# Side-chain requirements of a minibinder against a DinB family protein

The target was a DinB family protein from Actinomycetes, and the sequence used may represent a single domain. Its binding site was a largely helical surface, bordered by loops, where small nonpolar side chains lay among histidines and arginines.

Target sequence: MDEQCEHCGFDYGSVASATAARAIRFEAGELADRLAHSDPVAVTRRPGGEWSALEYGGHVRDVLLVQRERVLAARLHSGHTIIPMGRDERVEWREYEGIDAGQLEAEIRMTADWLARSLEAMDEDDWSRTVVYNYPQPATKTLRWLAAHTVHELVHHRQDVERLLDQSR

Starting binder, 70 residues: DDDWVSDEEFDSMDLGGLQDNPMARAVFRLLRNVAREEGVSREEFREFIREFFEEMREAGDFFDDDEDAR

The predicted pose of the binder on its target:
Amino acid sequence: MDEQCEHCGFDYGSVASATAARAIRFEAGELADRLAHSDPVAVTRRPGGEWSALEYGGHVRDVLLVQRERVLAARLHSGHTIIPMGRDERVEWREYEGIDAGQLEAEIRMTADWLARSLEAMDEDDWSRTVVYNYPQPATKTLRWLAAHTVHELVHHRQDVERLLDQSR
Amino acid sequence: DDDWVSDEEFDSMDLGGLQDNPMARAVFRLLRNVAREEGVSREEFREFIREFFEEMREAGDFFDDDEDAR
Repeated sequence: MDEQCEHCGFDYGSVASATAARAIRFEAGELADRLAHSDPVAVTRRPGGEWSALEYGGHVRDVLLVQRERVLAARLHSGHTIIPMGRDERVEWREYEGIDAGQLEAEIRMTADWLARSLEAMDEDDWSRTVVYNYPQPATKTLRWLAAHTVHELVHHRQDVERLLDQSR
Repeated sequence: DDDWVSDEEFDSMDLGGLQDNPMARAVFRLLRNVAREEGVSREEFREFIREFFEEMREAGDFFDDDEDAR
């Protein structure tokens, strides 16, 4: 015979599911859509040594995968030091070479959905759990910060892709 | 243009000057649009946005994801 919800106020997780998780799907989807609907040759160009649009897309897919694993690790217990993803090394290792833009679109949408679902599953305590970012020095960051950082990265890289593809003549 | 949490209101929030970063504004506008489409109330969105950005308050510059711990 229990009574009561003692936290019948603002529910961060509910609002985060309605906004941050949806923003992740939206931004990832727009970036993916632009790649799949662009000239297959144009998406591979590396102007002035900058990454190509396709390399940015592969990077975004991998960021979504890495961030999800960081979320899940923090849900087991707080304070895990993240494993660096090796963003520059992945390009140097040619991990994104030969990827079809249509295939990459499907991968970006899928990984965005996976991360969004993991965020939507988090309860109020989960959002306060932490990881340790180890650059330039160790710093404890909450999963609220991690989600905000991920949204920011998606907005930024969508702009990178749009800029690169708008430059083609 | 009926924004129930306007750009001016965002500019006035105590976010430690994060509003000077153009990417923070882009993120705010994205989240506002999504929240309105999802039917989040004005008060819920205000509380959410404060908490969402509070953790980013110390970061003034948003670059590509860096693999070193950040």

All structures and effects described here were computed, and remain plausible predictions without experimental confirmation.

In the starting model, the binder's second helix ran from target His152 and Val155 to Thr19 and Arg22. Its third helix covered the target surface around Tyr12 and Ala148, and its acidic tail reached target Tyr135. Each step introduced one or more mutations into the template, the best binder obtained up to that point.

## 1. Ala69His

Ala69His was predicted to be harmless but brought no gain. In the binder's tail, alanine had only grazed target Tyr135, and histidine, in a shifted pose, only grazed target Arg87. Neither contributed much, and the template was retained.

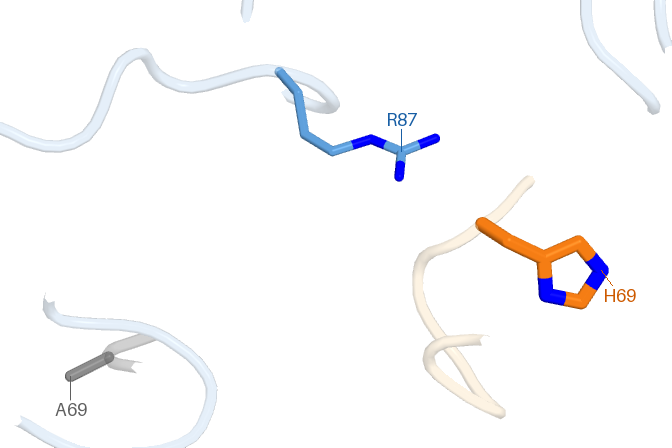
Ala69His near target Arg87, with the old binder laid onto the new pose, the old side chain gray, the new one orange and target residues blue. Dashes in these pictures mark polar contacts in a single prediction; a bond that most other predictions lack is treated as absent in the text.

## 2. Leu31Val, Phe48Arg and Ala69Val

Together, Leu31Val, Phe48Arg and Ala69Val were expected to reduce affinity sharply and were discarded. No reliable complex was obtained. Binder Leu31 had rested on target Thr19 and Ala69 had been peripheral, whereas Phe48, in the third helix, had covered target Phe10, Tyr12, Val15, Ala16 and Thr19. Placing a charge on this mostly nonpolar patch was the likeliest cause, although it was not isolated.

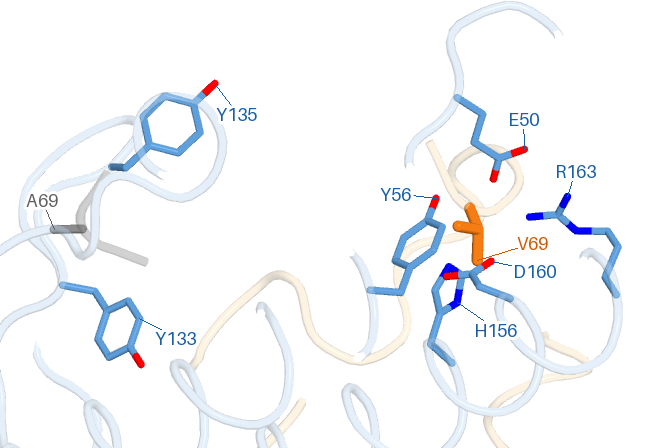
Ala69Val laid onto the earlier pose, with target residues including Tyr133, Tyr135 and His156.

## 3. Phe48Gln and Arg70Asn

The calculation strongly disfavored Phe48Gln with Arg70Asn, and the template stood. The binder could not be placed with confidence. A polar amide had replaced the ring on the nonpolar patch, and the terminal arginine that lay against target Tyr135 had been shortened. Either loss could have been responsible.

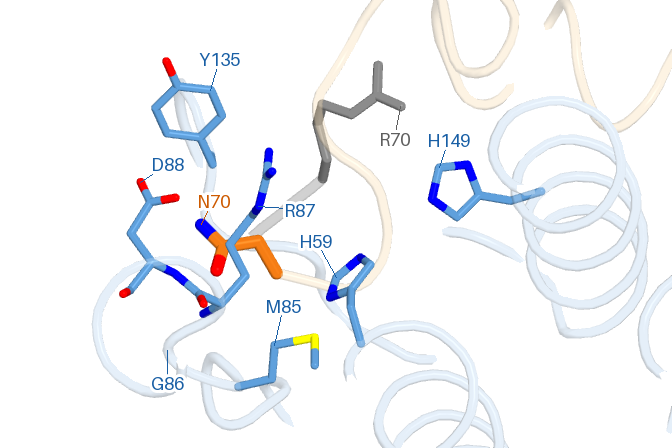
Arg70Asn laid onto the earlier pose, with target residues including Met85, Arg87, Asp88 and Tyr135.

## 4. Val27Leu, Phe48Leu and Glu67Trp

The combination of Val27Leu, Phe48Leu and Glu67Trp was predicted to be neutral and was not adopted. As the pose shifted, binder residue 27 kept target His152 but exchanged Val155 for Val151, and Leu48 held the nonpolar patch except for target Phe10. Binder Glu67 had hardly touched the target, but tryptophan lay against target His152, Glu153, His156 and His157 and hydrogen-bonded through its backbone to His149. These gains may have offset losses elsewhere.

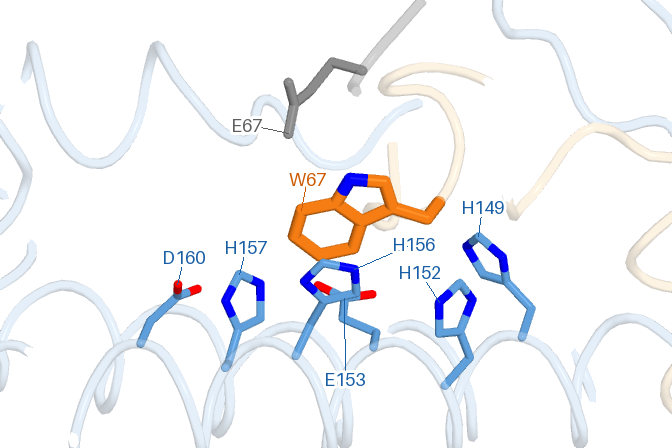
Glu67Trp with target residues including His149, His152 and His156, the old binder laid onto the new pose.

## 5. Leu30His, Glu38Trp and Asp64Lys

Leu30His, Glu38Trp and Asp64Lys were jointly predicted to be very harmful and were rejected. No dependable pose emerged. In the second helix, Leu30 had contacted target Ala23, Phe26 and Glu27, and Glu38 had formed a salt bridge with target Arg22. Losing nonpolar packing and a charge pair probably mattered more than altering binder Asp64, which only brushed target His156.

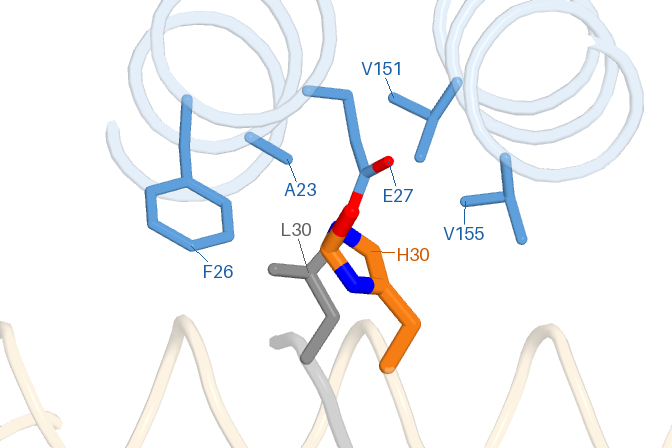
Leu30His with target residues including Ala23, Phe26 and Glu27.

## 6. Leu30Ala, Phe48Val and Ala69Thr

A large loss of affinity was expected from Leu30Ala, Phe48Val and Ala69Thr, so the template was unchanged. The model found no convincing binding arrangement. Binder positions 30 and 48 stayed nonpolar but shrank, suggesting that hydrophobicity without enough volume could not fill the interface. The tail mutation's share was unknown.

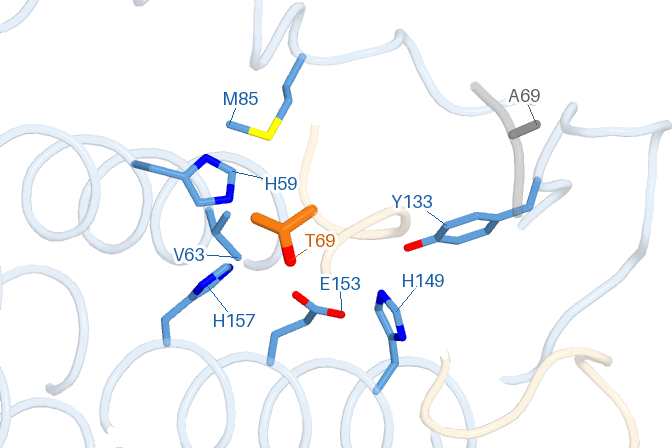
Ala69Thr laid onto the earlier pose, with target residues including Val63, Glu153 and His157.

## 7. Asn33Glu

Asn33Glu was favored by the calculation and entered the template. Neither side chain at this second-helix position made steady contact with the target. Elsewhere, binder Glu67 gained target Tyr135, while binder Glu37 lost its salt bridge to Arg22 and binder Val40 left Val15. The contacts did not explain the gain, though glutamate generally suits a helix better than asparagine does.

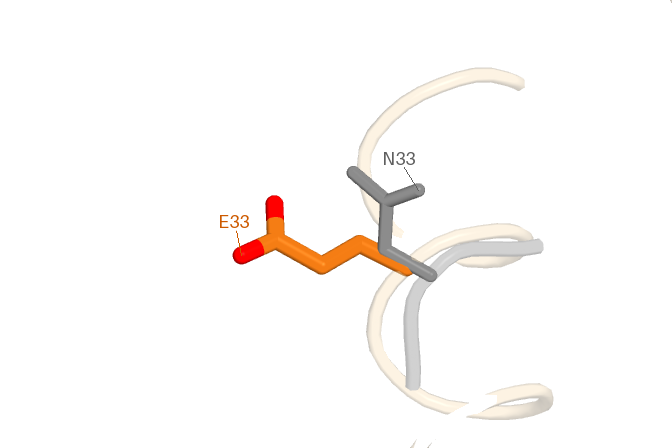
Asn33Glu, with no target residue close enough to be drawn.

## 8. Leu30Val and Phe52Tyr

Leu30Val and Phe52Tyr together were expected to enhance affinity, and both were carried forward. Binder residue 30 kept target Glu27 and traded Ala23 and Phe26 for Val155. In the third helix, Tyr52 preserved the phenylalanine's packing on target Ala148 and added a hydrogen bond to that residue's backbone. A hydroxyl that finds a partner without disturbing its ring is a plausible benefit, but the two mutations were not separated.

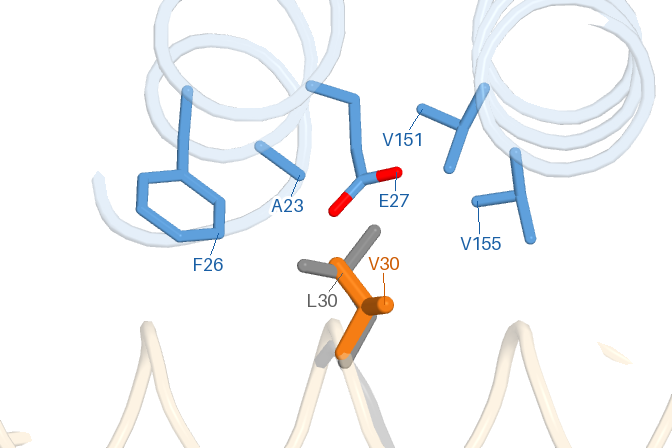
Leu30Val with target residues including Ala23, Glu27 and Val155.

## 9. Glu47Asp

No appreciable change in affinity was predicted for Glu47Asp, and the template kept glutamate. Both acids at this third-helix position lay against target Phe10, so the contact apparently tolerated a shorter side chain.

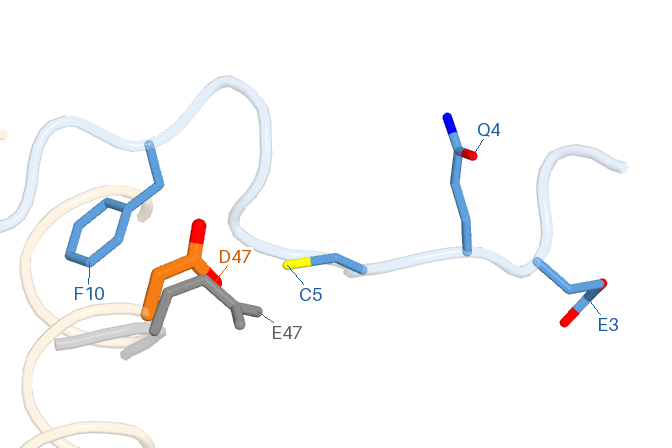
Glu47Asp with target Glu3, Gln4, Cys5 and Phe10.

## 10. Glu51Asp

Glu51Asp was predicted to be harmless, without earning a place in the template. One helical turn beyond binder residue 47, glutamate had touched target Phe10 and Tyr12, whereas aspartate reached only Tyr12. The lost contact seemed to be worth little.

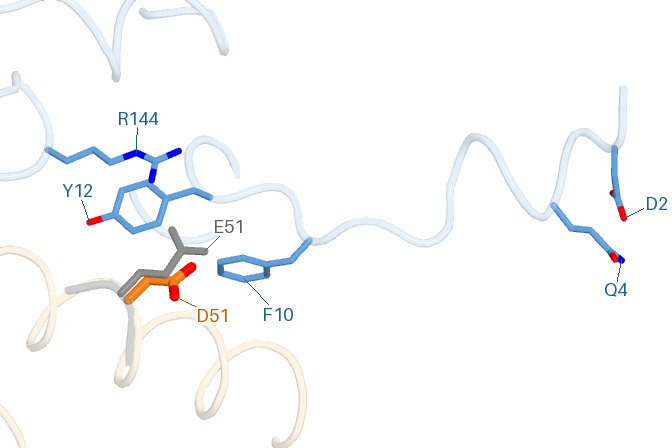
Glu51Asp with target residues including Phe10, Tyr12 and Arg144.

## 11. Ser12Ala, Gln19Glu and Glu37Gln

Ser12Ala, Gln19Glu and Glu37Gln were collectively predicted to be helpful and gave the new template. Binder positions 12, in the first helix, and 19, in a loop, had no steady target contact before or after. Gln37 lacked the salt bridge to target Arg22 that Glu37 had formed in some models. The contacts thus offered no explanation, and the benefit may have arisen within the binder itself.

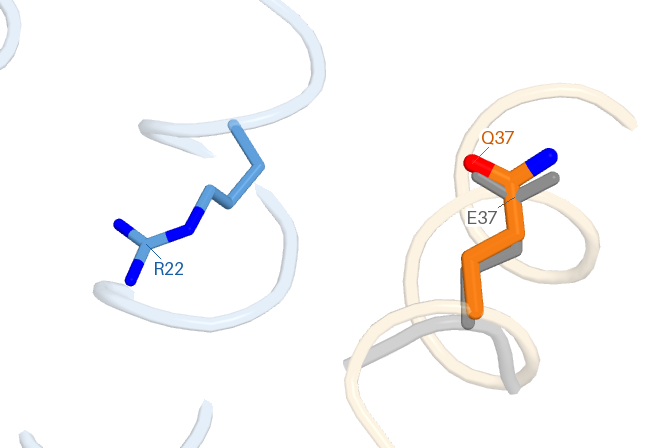
Glu37Gln with target Arg22.

## 12. Leu31Phe, Glu38Asp and Arg70Lys

Leu31Phe, Glu38Asp and Arg70Lys were strongly disfavored as a set and were dropped. Binder Phe31 extended from target Thr19 to Ala23 and Val151, and Asp38 kept the salt bridge to target Arg22 but lost Ala18.

The tail changed most. In this template, binder Arg70 paired with target Asp88, hydrogen-bonded to Tyr135, and bonded through its backbone to Met85 and Tyr133. Lysine retained only packing on Tyr135. Arginine's branched guanidinium group may have organized a network that charge alone could not, although the other mutations could also have contributed.

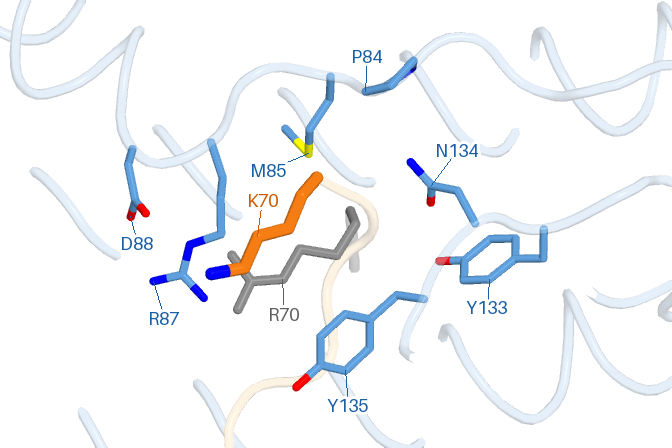
Arg70Lys with target residues including Met85, Asp88, Tyr133 and Tyr135.

## 13. Glu38Lys and Asp68Asn

Glu38Lys with Asp68Asn was expected to reduce affinity greatly and was not kept. Binder Lys38 still touched target Ala18 and Arg22, but now set a positive charge beside the arginine. In the tail, Asp68 had paired with target Arg87 and hydrogen-bonded to His157. Asparagine lost both, making backbone hydrogen bonds to target Tyr133 and His149 instead. Each mutation removed an acid from a target arginine, which probably explained the result.

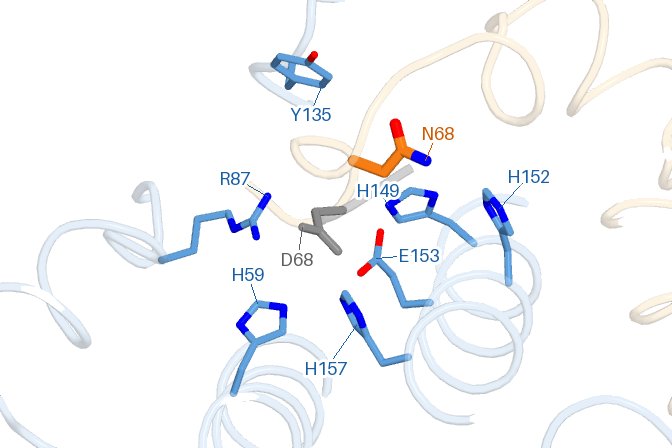
Asp68Asn with target residues including Arg87, His149 and His157.

## 14. Val27Leu and Glu44Asp

Though chemically conservative, Val27Leu and Glu44Asp were together predicted to be severely harmful, and the template remained. No trustworthy pose was found. Binder Val27 had sat against target His152 and Val155, and Glu44 against target Val15. Leucine had been tolerated in step 4, so either the shorter acid or the changed surroundings of Leu27 may have been at fault.

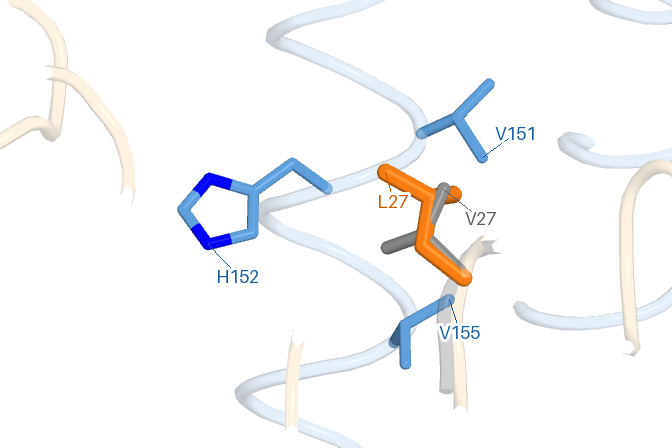
Val27Leu with target Val151, His152 and Val155.

## 15. Val34Trp, Glu47Tyr and Phe48Met

The calculation heavily disfavored Val34Trp, Glu47Tyr and Phe48Met, and none was retained. The complex could not be modelled reliably. Binder Val34 had fitted against target Thr19, Arg22 and Ala23, where tryptophan may have been too bulky. Binder Glu47 had hydrogen-bonded to target His7, and methionine lacked the flat ring that Phe48 laid on the nonpolar patch. The effects could not be apportioned.

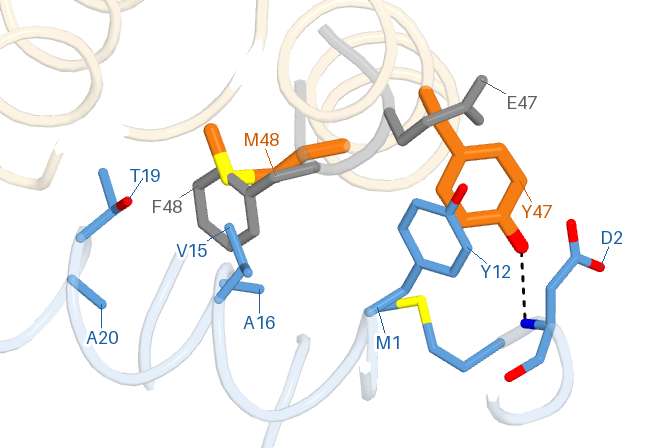
Phe48Met and Glu47Tyr with target residues including Tyr12, Val15, Ala16 and Thr19.

## 16. Glu38Asp and Arg50Lys

Lower affinity was expected from Glu38Asp with Arg50Lys, and the pair was set aside. Binder Asp38 preserved the packing on target Ala18 and the salt bridge to Arg22, while position 50 had no steady target contact in either form. Elsewhere, binder Glu51 lost a salt bridge to target Arg144, but binder Asp66 gained one to Arg87. These exchanges gave no clear account of the decline.

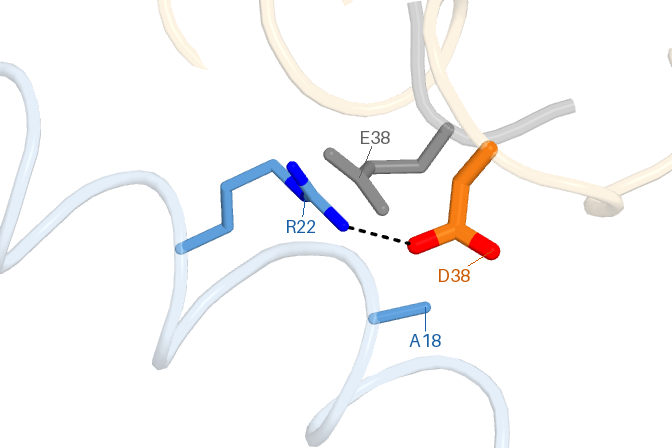
Glu38Asp with target Ala18 and Arg22.

## 17. Phe48His, Glu67Leu and Arg70Asn

Phe48His, Glu67Leu and Arg70Asn were predicted to be highly harmful in combination and were rejected. Of the nonpolar patch, binder His48 touched only target Ala16. Binder residue 67 moved from target His152 to His156 and bonded through its backbone to Arg87. Binder Asn70 still packed on target Tyr135 but lost the Asp88 salt bridge and the former hydrogen bonds. Two separate anchors appeared to have weakened at once.

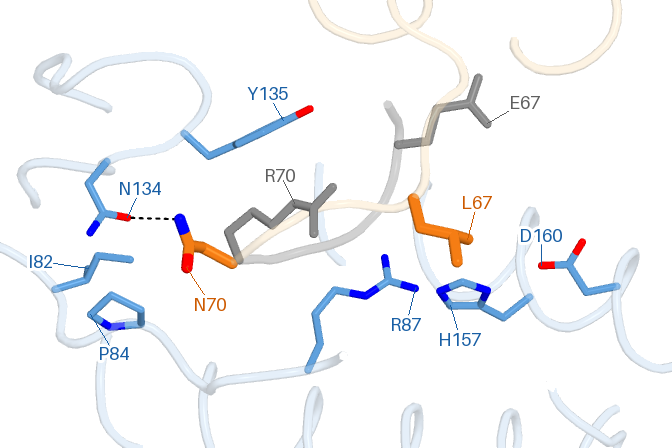
Arg70Asn and Glu67Leu with target residues including Pro84, Arg87 and Tyr135.

## 18. Arg50Gln and Met56Tyr

For Arg50Gln with Met56Tyr, the expected fall in affinity was large, and the template was kept. Binder position 50 again made no steady contact. In the third helix, Met56 had lain on target Ala148 and His149; tyrosine packed on Trp145 and Ala148 and hydrogen-bonded to the backbone of Ala148 and His149. However, binder Glu55 lost target Trp145, and binder Asp61 lost its hydrogen bond to His149. The rigid ring may have displaced its neighbors, though a role for Arg50 was not excluded.

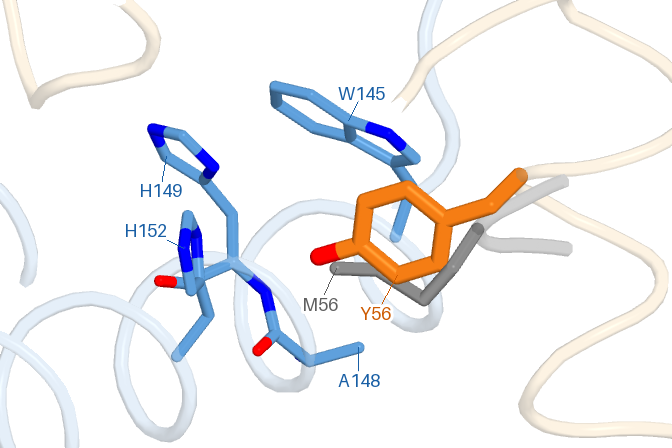
Met56Tyr with target Trp145, Ala148, His149 and His152.

## 19. Phe48Leu

Phe48Leu alone was strongly disfavored by the calculation and was discarded. Leucine kept target Ala16 and Thr19 but lost Phe10, Tyr12 and Val15, and binder Glu51 lost both target Phe10 and its salt bridge to Arg144. The broad aromatic ring was evidently important in this template. Leucine's tolerance in step 4 may have depended on the accompanying mutations and shifted pose.

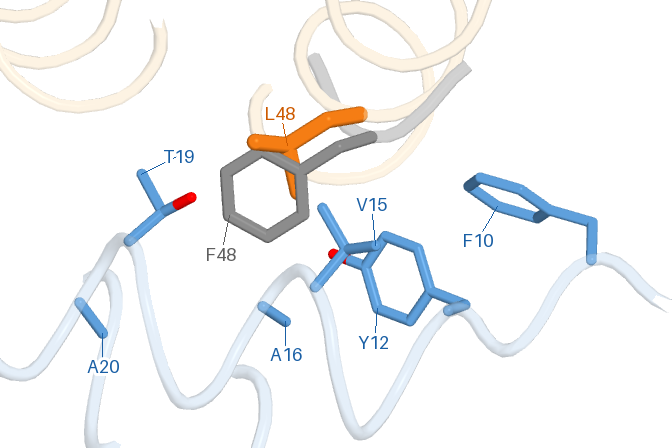
Phe48Leu with target Phe10, Tyr12, Val15, Ala16, Thr19 and Ala20.

## The resulting binder and the target's preferences

The best design was the template from step 11, carrying Ser12Ala, Gln19Glu, Leu30Val, Asn33Glu, Glu37Gln and Phe52Tyr. It was strongly favored over the starting binder, and its interface was predicted with confidence.

Final binder: DDDWVSDEEFDAMDLGGLEDNPMARAVFRVLREVARQEGVSREEFREFIREYFEEMREAGDFFDDDEDAR

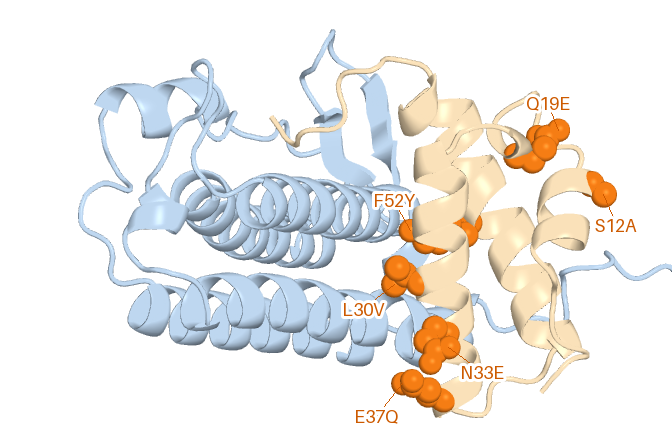
The final complex, with the target pale blue, the binder pale orange and side chains that differ from the start shown as orange spheres.

The predictions favored, most clearly, phenylalanine at binder position 48, covering target Phe10, Tyr12, Val15, Ala16 and Thr19. Around it, the preferred design placed aliphatic side chains at binder positions 27, 30, 31 and 34, with Tyr52 and flexible Met56 against target Ala148. It met the target's charges with Glu38 at Arg22, Glu51 at Arg144, Asp68 at Arg87 and the terminal arginine at Asp88. Binder positions 47 and 51 each accepted aspartate when tested, and some gains came from residues without steady target contact.

The calculations argued against smaller or polar residues at binder position 48. On weaker evidence, drawn from combined mutations, they also disfavored large rings at positions 31, 34 and 56, removal of the acids at 38 and 68, and replacement of the binder's Arg70, even by lysine.